A phenylalanine, the middle one of three in a row, sits at the end of a short helix in the target, a general stress protein FMN-binding split barrel domain-containing protein from a Pseudomonadota bacterium. An 83-residue minibinder is modelled against this site. All structures and binding effects here come from computation, not experiment.

Target: MAKDDLKKSVVDLISRNRYAKLITFGQDGAPRARIMTNLPMGKDMAIWFATGLSTSKIQDIKKNPNVSVFVDDPNDQTNASIIGKAEIVTDDRLRKKFWQEPFGFFFPGGPSDPDYCLIKITPKKVEYLNPGPRFIQKRARVIISL

Starting design: MVKLSRRARRLLDALFEDVEEYEDYEVYTKRINGQTAISEVEDGEYVLYRIRGRRVKAYYFTDPEAFARLLFELYMLKQALRG

Predicted starting complex, target first:
Amino acid sequence: MAKDDLKKSVVDLISRNRYAKLITFGQDGAPRARIMTNLPMGKDMAIWFATGLSTSKIQDIKKNPNVSVFVDDPNDQTNASIIGKAEIVTDDRLRKKFWQEPFGFFFPGGPSDPDYCLIKITPKKVEYLNPGPRFIQKRARVIISL
Amino acid sequence: MVKLSRRARRLLDALFEDVEEYEDYEVYTKRINGQTAISEVEDGEYVLYRIRGRRVKAYYFTDPEAFARLLFELYMLKQALRG
């Protein structure tokens, strides 16, 4: 599978699934996972999440920006395990761009709420698995360094 | 008179840190994160209020499954945004 085809497949997988699992590494080096809501993706493979600056995942990322993201589609068992680098983003334009109305339940200041932030994840390595229509597809697993 | 389903009650308890009960029969009031969000059931309606100072936004539902779906989506957002 060519790199461009893999990128399109991964973008499609993330875009059609509401949730991903974000894995960060705590102070003790242990992995910590939680559910995140996928924000719209652009033409690149950058993965975007919204969260609060005061959360432990942000503390983890500040100490160690290496993260993993896992996304799966339960309908066809397609999945991706993504190793990447996380950036904490507080840019006003981007926060406004990604703002969704229900976030107001958790961020009373709106798109400018001081606790509201974004996480941008730049993928470095992707393991993509598509088992195929009958789950017997050979070479269903693809690993690419980016 | 319509009472909250067990599912909706569990979701409200998971979403909110505090509970205020108003007098009478079907009003359930909860707060989250220093803001007031009030959920009540009255005369076949489920209402979720978001209160900021004197401003109130209300979300109305007559279908208990639609209300539970909203509460579930808010619960998932809480995990992503605050978890």

That phenylalanine is target F106. The binder's second helix lies against it and reaches the target's strands, while the binder's sheet faces target E101, F105 and P108. Mutations are always in the binder, and each design is built on and compared with the running best.

Binder A80, in the second helix, rests on target M36 and makes backbone hydrogen bonds to target T51 and K57. What does A80Y do?

Result: The design ranks lower and is dropped. The tyrosine loses those contacts and lies on target Y19 and I35, which binder M76 no longer touches. The ring probably crowds the helix out of position.

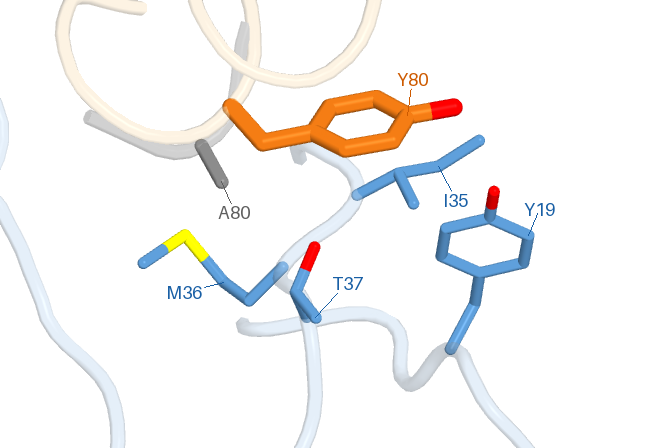
A80Y near target Y19, I35, M36 and T37, with the old side chain gray, the new one orange and target residues blue. Only one of the repeated predictions is pictured each time, with dashes for its possible hydrogen bonds; only those that persist from model to model count as bonds in the text.

Terminal binder G83 hydrogen-bonds through its backbone to target K57. How does G83A fare?

Result: The predicted effect is positive, and this becomes the running best. The bond is unchanged, so contacts do not explain the gain. Alanine, less flexible than glycine, may steady the end of the helix.

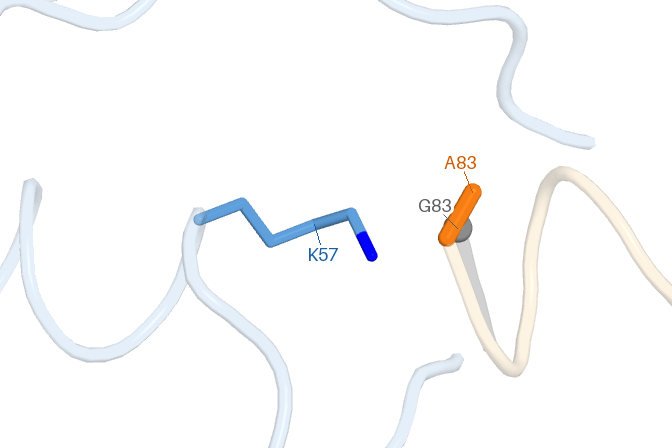
G83A beside target K57.

Binder Q35, on a strand, touches target P108 and bonds to the target G104 backbone. Binder L81 nestles among target A50, F103, F106 and F107, its backbone bonded to target G52. What follows from Q35N+L81Y?

Result: It ranks far lower, with no reliable binding mode. Asparagine may be too short for the bond, or the tyrosine hydroxyl may suit the oily pocket poorly; neither is tested alone.

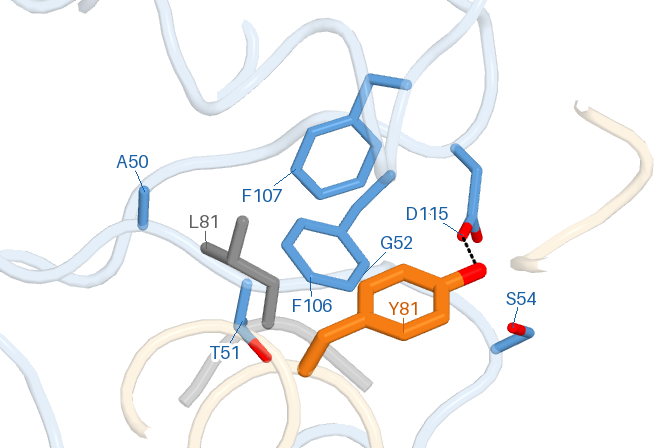
L81Y among target A50, T51, G52, F106 and F107.

In the binder's helix, L74 touches target F105, Q79 grazes target I35, and R82 lies on target F106 and pairs with target D115. What about L74V+Q79N+R82K?

Result: This is a much poorer predicted binder. Valine still reaches target F105, asparagine stays peripheral and lysine keeps the salt bridge. Binder R50 trades its backbone partner from target G104 to E101, but contacts hardly explain the drop. Valine and asparagine both favor helices less than the residues they replace, which may contribute.

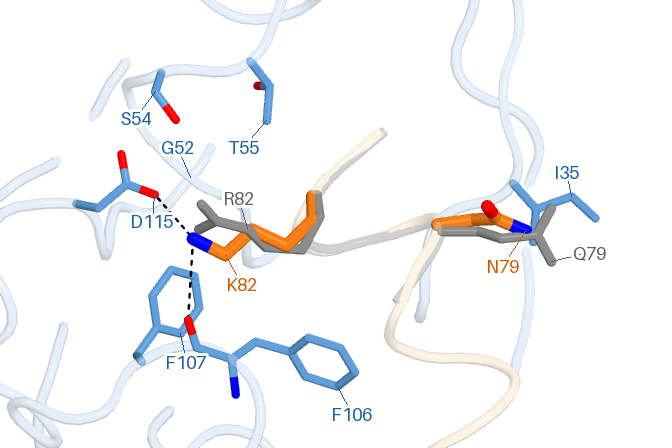
R82K and Q79N near target I35, F106, F107 and D115.

Binder K30 has no stable target contact, L77 sits against target T37, P102, F103 and F106, and A83 bonds to target K57. How does K30T+L77I+A83G compare?

Result: It is inferior by the score. Threonine stays clear of the target, and isoleucine loses target T37, perhaps fitting less well than leucine. Restoring glycine also undoes the earlier gain, so L77I cannot be singled out.

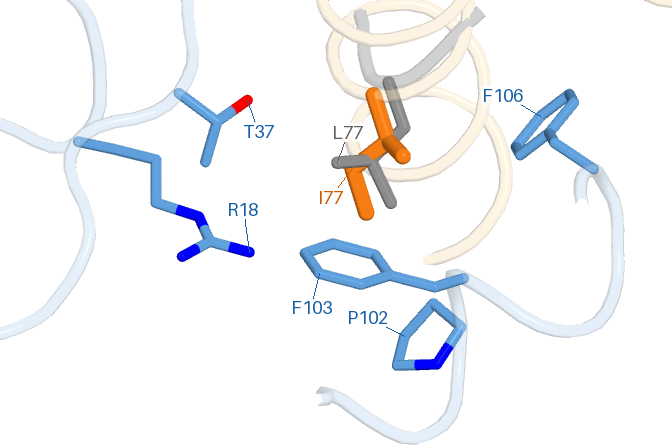
L77I near target T37, P102, F103 and F106.

Binder R82 contacts target F106 and forms a salt bridge with target D115. What happens with R82V?

Result: The mutation is predicted to be harmless, and the running best stands. Valine retains the ring contact without the salt bridge, suggesting that this charge pair adds little.

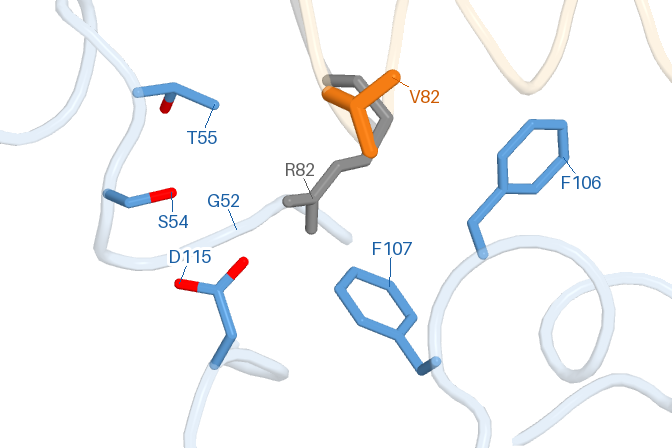
R82V near target T55, F106, F107 and D115.

Binder R50 reaches from the sheet to pair with target E101, bond to the target G104 backbone and lie on target F105. Binder F72 only brushes target Y19. Where does R50Q+F72Y rank?

Result: It ranks lower. Tyrosine remains marginal, while glutamine keeps only the contact with target F105. Losing arginine's charge and reach is the likelier cause.

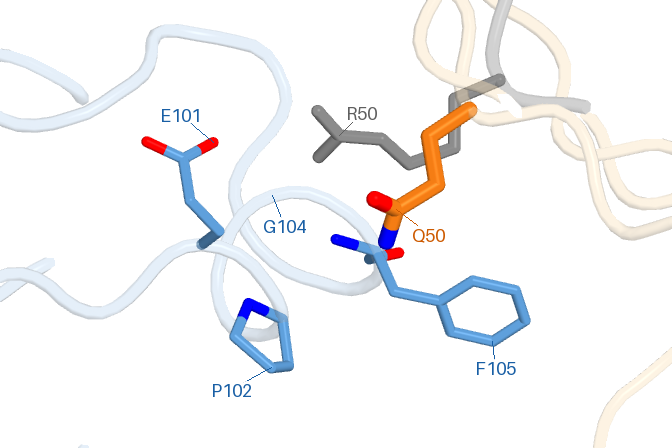
R50Q beside target E101, P102, G104 and F105.

Binder K57, on the neighboring strand, also lies against target E101 and forms a salt bridge with it. What is the effect of K57A?

Result: The predicted effect is strongly negative. Alanine scarcely reaches the glutamate, and binder R50 loses its bond to target G104. The lysine appears to anchor a polar network around target E101.

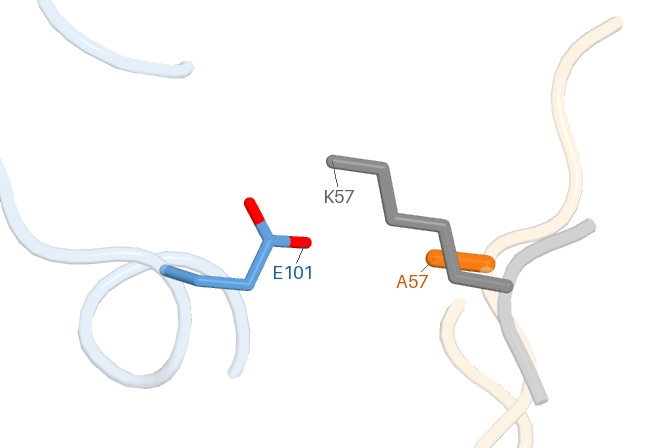
K57A beside target E101.

Binder Y59 hydrogen-bonds to target E101 and rests on target F105, while binder A80 sits close to target M36 and T51. How does Y59I+A80K do?

Result: It is far inferior by the score, and its placement is uncertain. Isoleucine cannot supply the hydrogen bond, and lysine may be too long for its space. Either could be responsible.

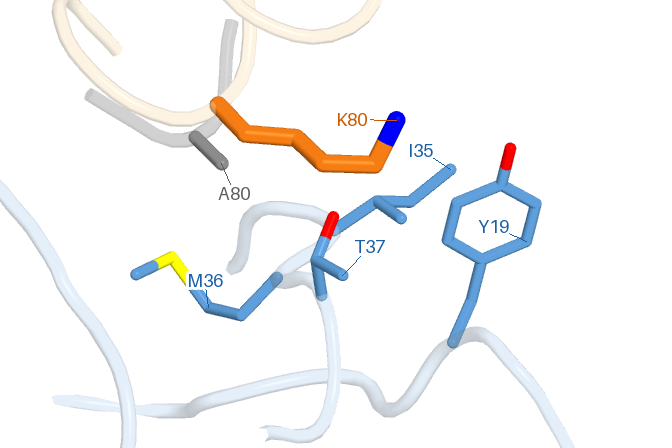
A80K near target Y19, I35, M36 and T37.

Binder L48 touches target F105, binder R52 lies on target P108 and bonds to its backbone, and binder A80 meets target M36. What comes of L48W+R52M+A80F?

Result: The combination is predicted to be very harmful, leaving no dependable model of the complex. A ring at 80 recalls A80Y, but tryptophan's bulk or the loss of arginine's hydrogen bond could also matter.

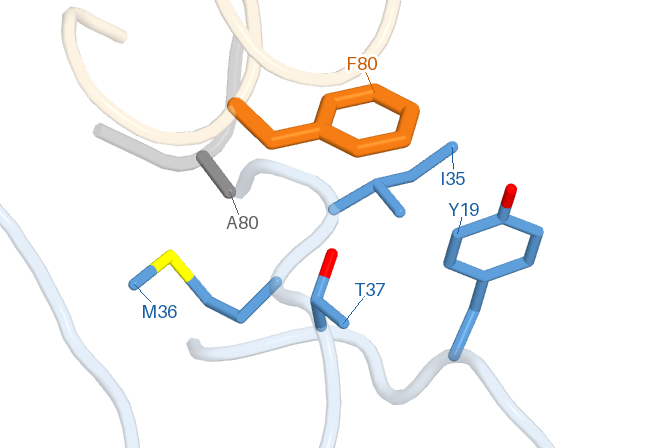
A80F near target Y19, I35, M36 and T37.

Binder L77 and L81 share target F103 and F106, with binder A80 alongside on target M36. How does this face respond to L77F+A80F+L81F?

Result: The design ranks far lower and cannot be docked with confidence. Together the rings probably overfill the space, which says little about each individually.

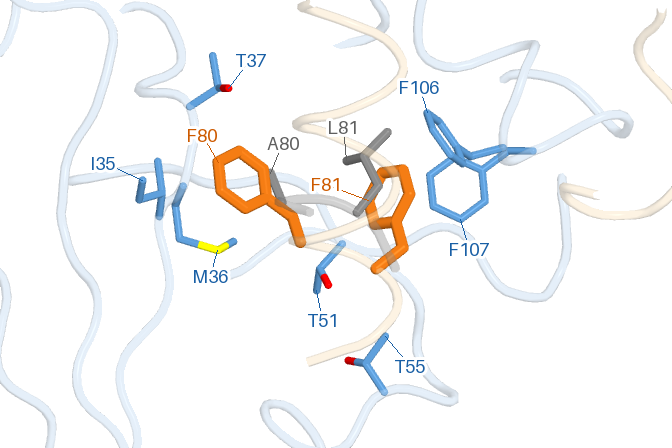
L81F and A80F near target I35, M36, T51, F106 and F107.

Binder N33, in a loop, skims target P108, and binder L81 occupies the pocket of target A50, F103, F106 and F107. What does N33R+L81F bring?

Result: It is a better predicted binder, and both mutations are kept. Arginine settles on target P108 and pairs with target D113. Phenylalanine keeps the pocket contacts and adds target T51, though the backbone bond to target G52 goes. The new charge pair, fuller packing or both may account for the gain. The pocket evidently can hold this ring with binder L77 and A80 intact.

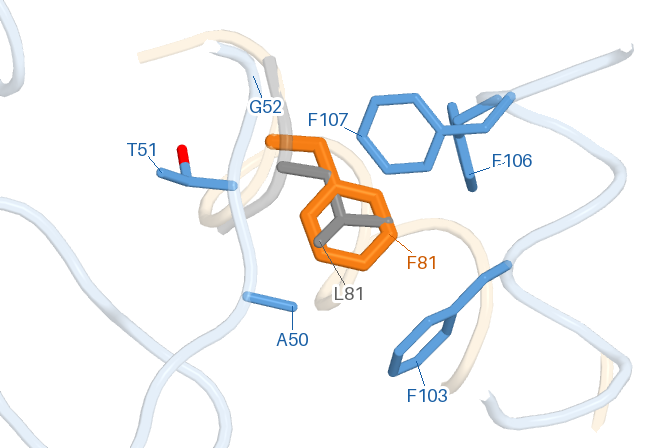
L81F among target A50, T51, G52, F103, F106 and F107.

Binder L70, earlier in the same helix, makes no lasting contact with the target. What does L70Y change?

Result: The mutation is predicted to be helpful and joins the running best. Tyrosine reaches target P102 and F105, binder L74 gains target P102, and the salt bridge from binder K57 to target E101 re-forms. The ring likely covers nonpolar surface that leucine cannot reach.

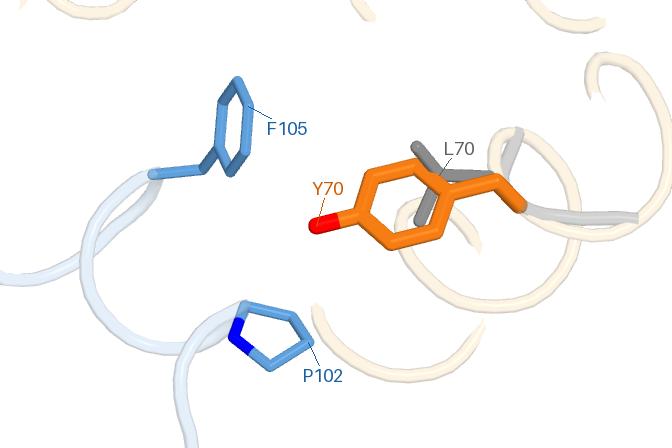
L70Y beside target P102 and F105.

Binder A83 now touches target R34 as well as bonding to target K57. How does A83Q compare?

Result: It ranks about level and is not adopted. Glutamine keeps target R34 but loses the backbone bond, so the chain end seems tolerant.

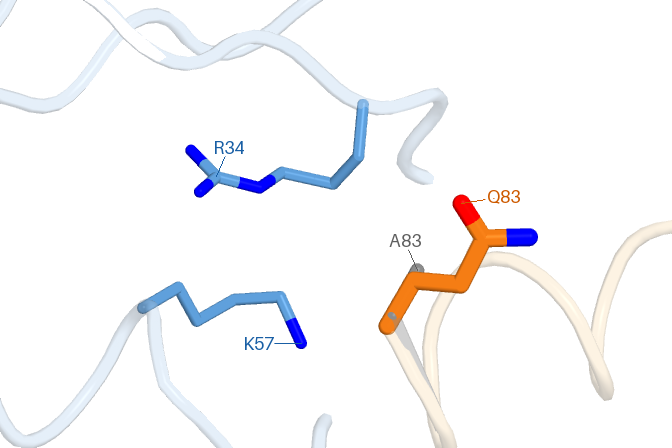
A83Q beside target R34 and K57.

Binder R50 still engages target E101, G104 and F105. What is the outcome of R50I?

Result: The predicted effect is negative. Isoleucine holds only target F105, which gains binder L15, F16 and K30 as neighbors but loses binder Y59. As with glutamine, nonpolar contact apparently cannot replace arginine's salt bridge and hydrogen bond.

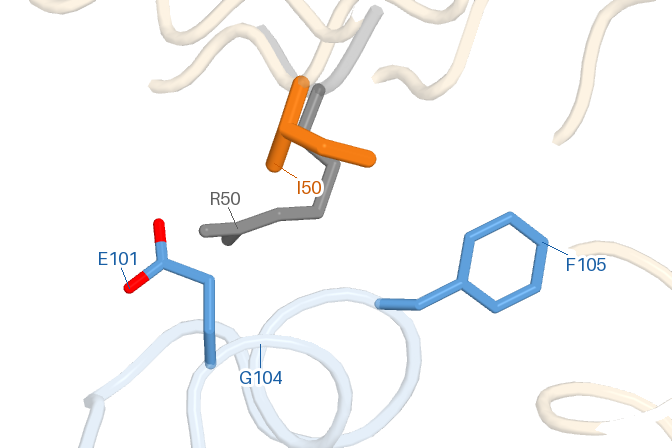
R50I beside target E101, G104 and F105.

Binder R82 by now only grazes target T55 and F106. What does reversing its charge with R82D do?

Result: The score is essentially unchanged, and arginine stays. Aspartate just brushes target T55, while binder R33 gains a bond to the target F106 backbone. As with valine, charge here seems unimportant.

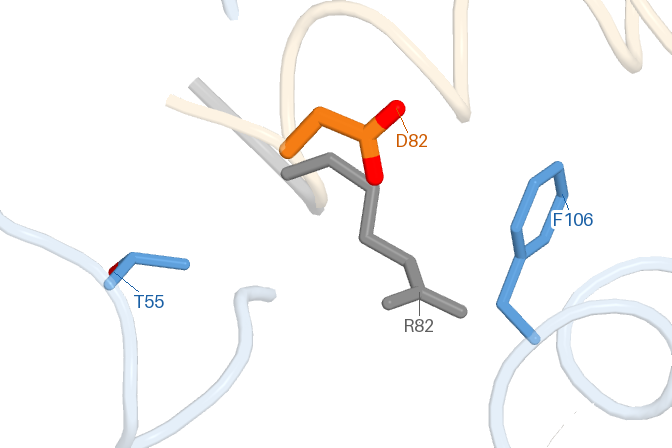
R82D near target T55 and F106.

Binder R33 and Q35 both touch target P108, the former pairing with target D113 and the latter bonding to target G104. Binder A83 meets target R34 and K57. How does R33H+Q35V+A83Q fare?

Result: It is a far poorer predicted binder. Histidine loses stable contact, valine keeps only target P108, and Q83 makes glancing contacts. Binder R50 also loses its bond to target G104. Since A83Q alone is neutral, the polar links lost at 33 and 35 are the likely cause.

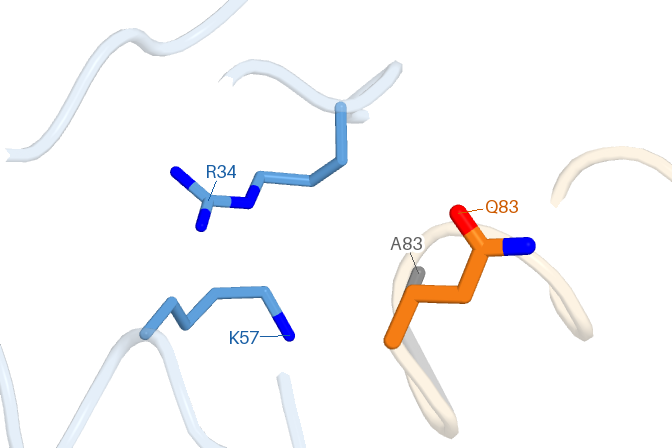
A83Q near target R34 and K57.

In the binder's sheet, I32 touches target P108 and A37 touches target F105, while binder A83 meets target R34 and K57. What results from I32L+A37S+A83Q?

Result: The design is superior by the score, and all three mutations are kept. Leucine adds target F106, serine stays on target F105, and glutamine touches the target only lightly. With A83Q neutral alone, the sheet mutations probably supply the gain, perhaps through leucine's extra packing.

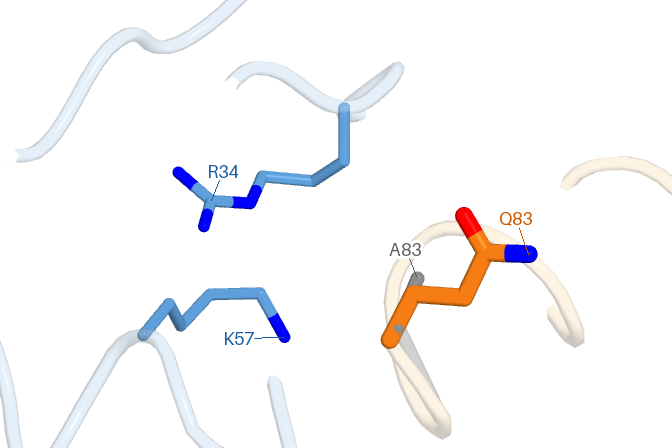
A83Q with target R34 and K57.

This design is the overall best. It carries I32L+N33R+A37S+L70Y+L81F+G83Q, ranks far above the start and has a confidently predicted interface.

Final design: MVKLSRRARRLLDALFEDVEEYEDYEVYTKRLRGQTSISEVEDGEYVLYRIRGRRVKAYYFTDPEAFARYLFELYMLKQAFRQ

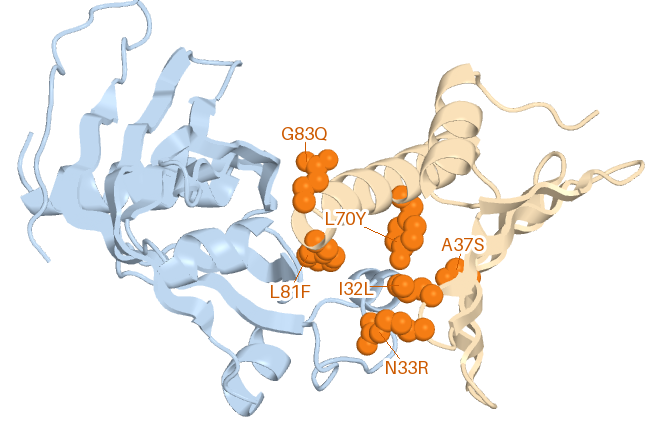
The final complex, with the target pale blue, the binder pale orange and side chains that differ from the start as orange spheres.

The predictions favor a binder that covers the target's phenylalanine-rich patch and secures its edges with polar side chains. Binder L74, L77 and F81 provide the nonpolar core, Y70 adds a ring over target P102 and F105, and L32 spans target F106 and P108. Around target E101, the models favor positive R50 and K57, with Y59 as a hydrogen-bond partner. Near target P108, they retain long polar side chains: R33 for target D113, and Q35 and R52 for the target's backbone, although these are tested only in combinations.

Binder position 80 is best kept small, 82 tolerates varied chemistry, and 83 does better with alanine or glutamine than with glycine. The changes to avoid, by these predictions, are bulk at 80, several rings crowded onto that helix face, and loss of positive charge at binder 50 or 57.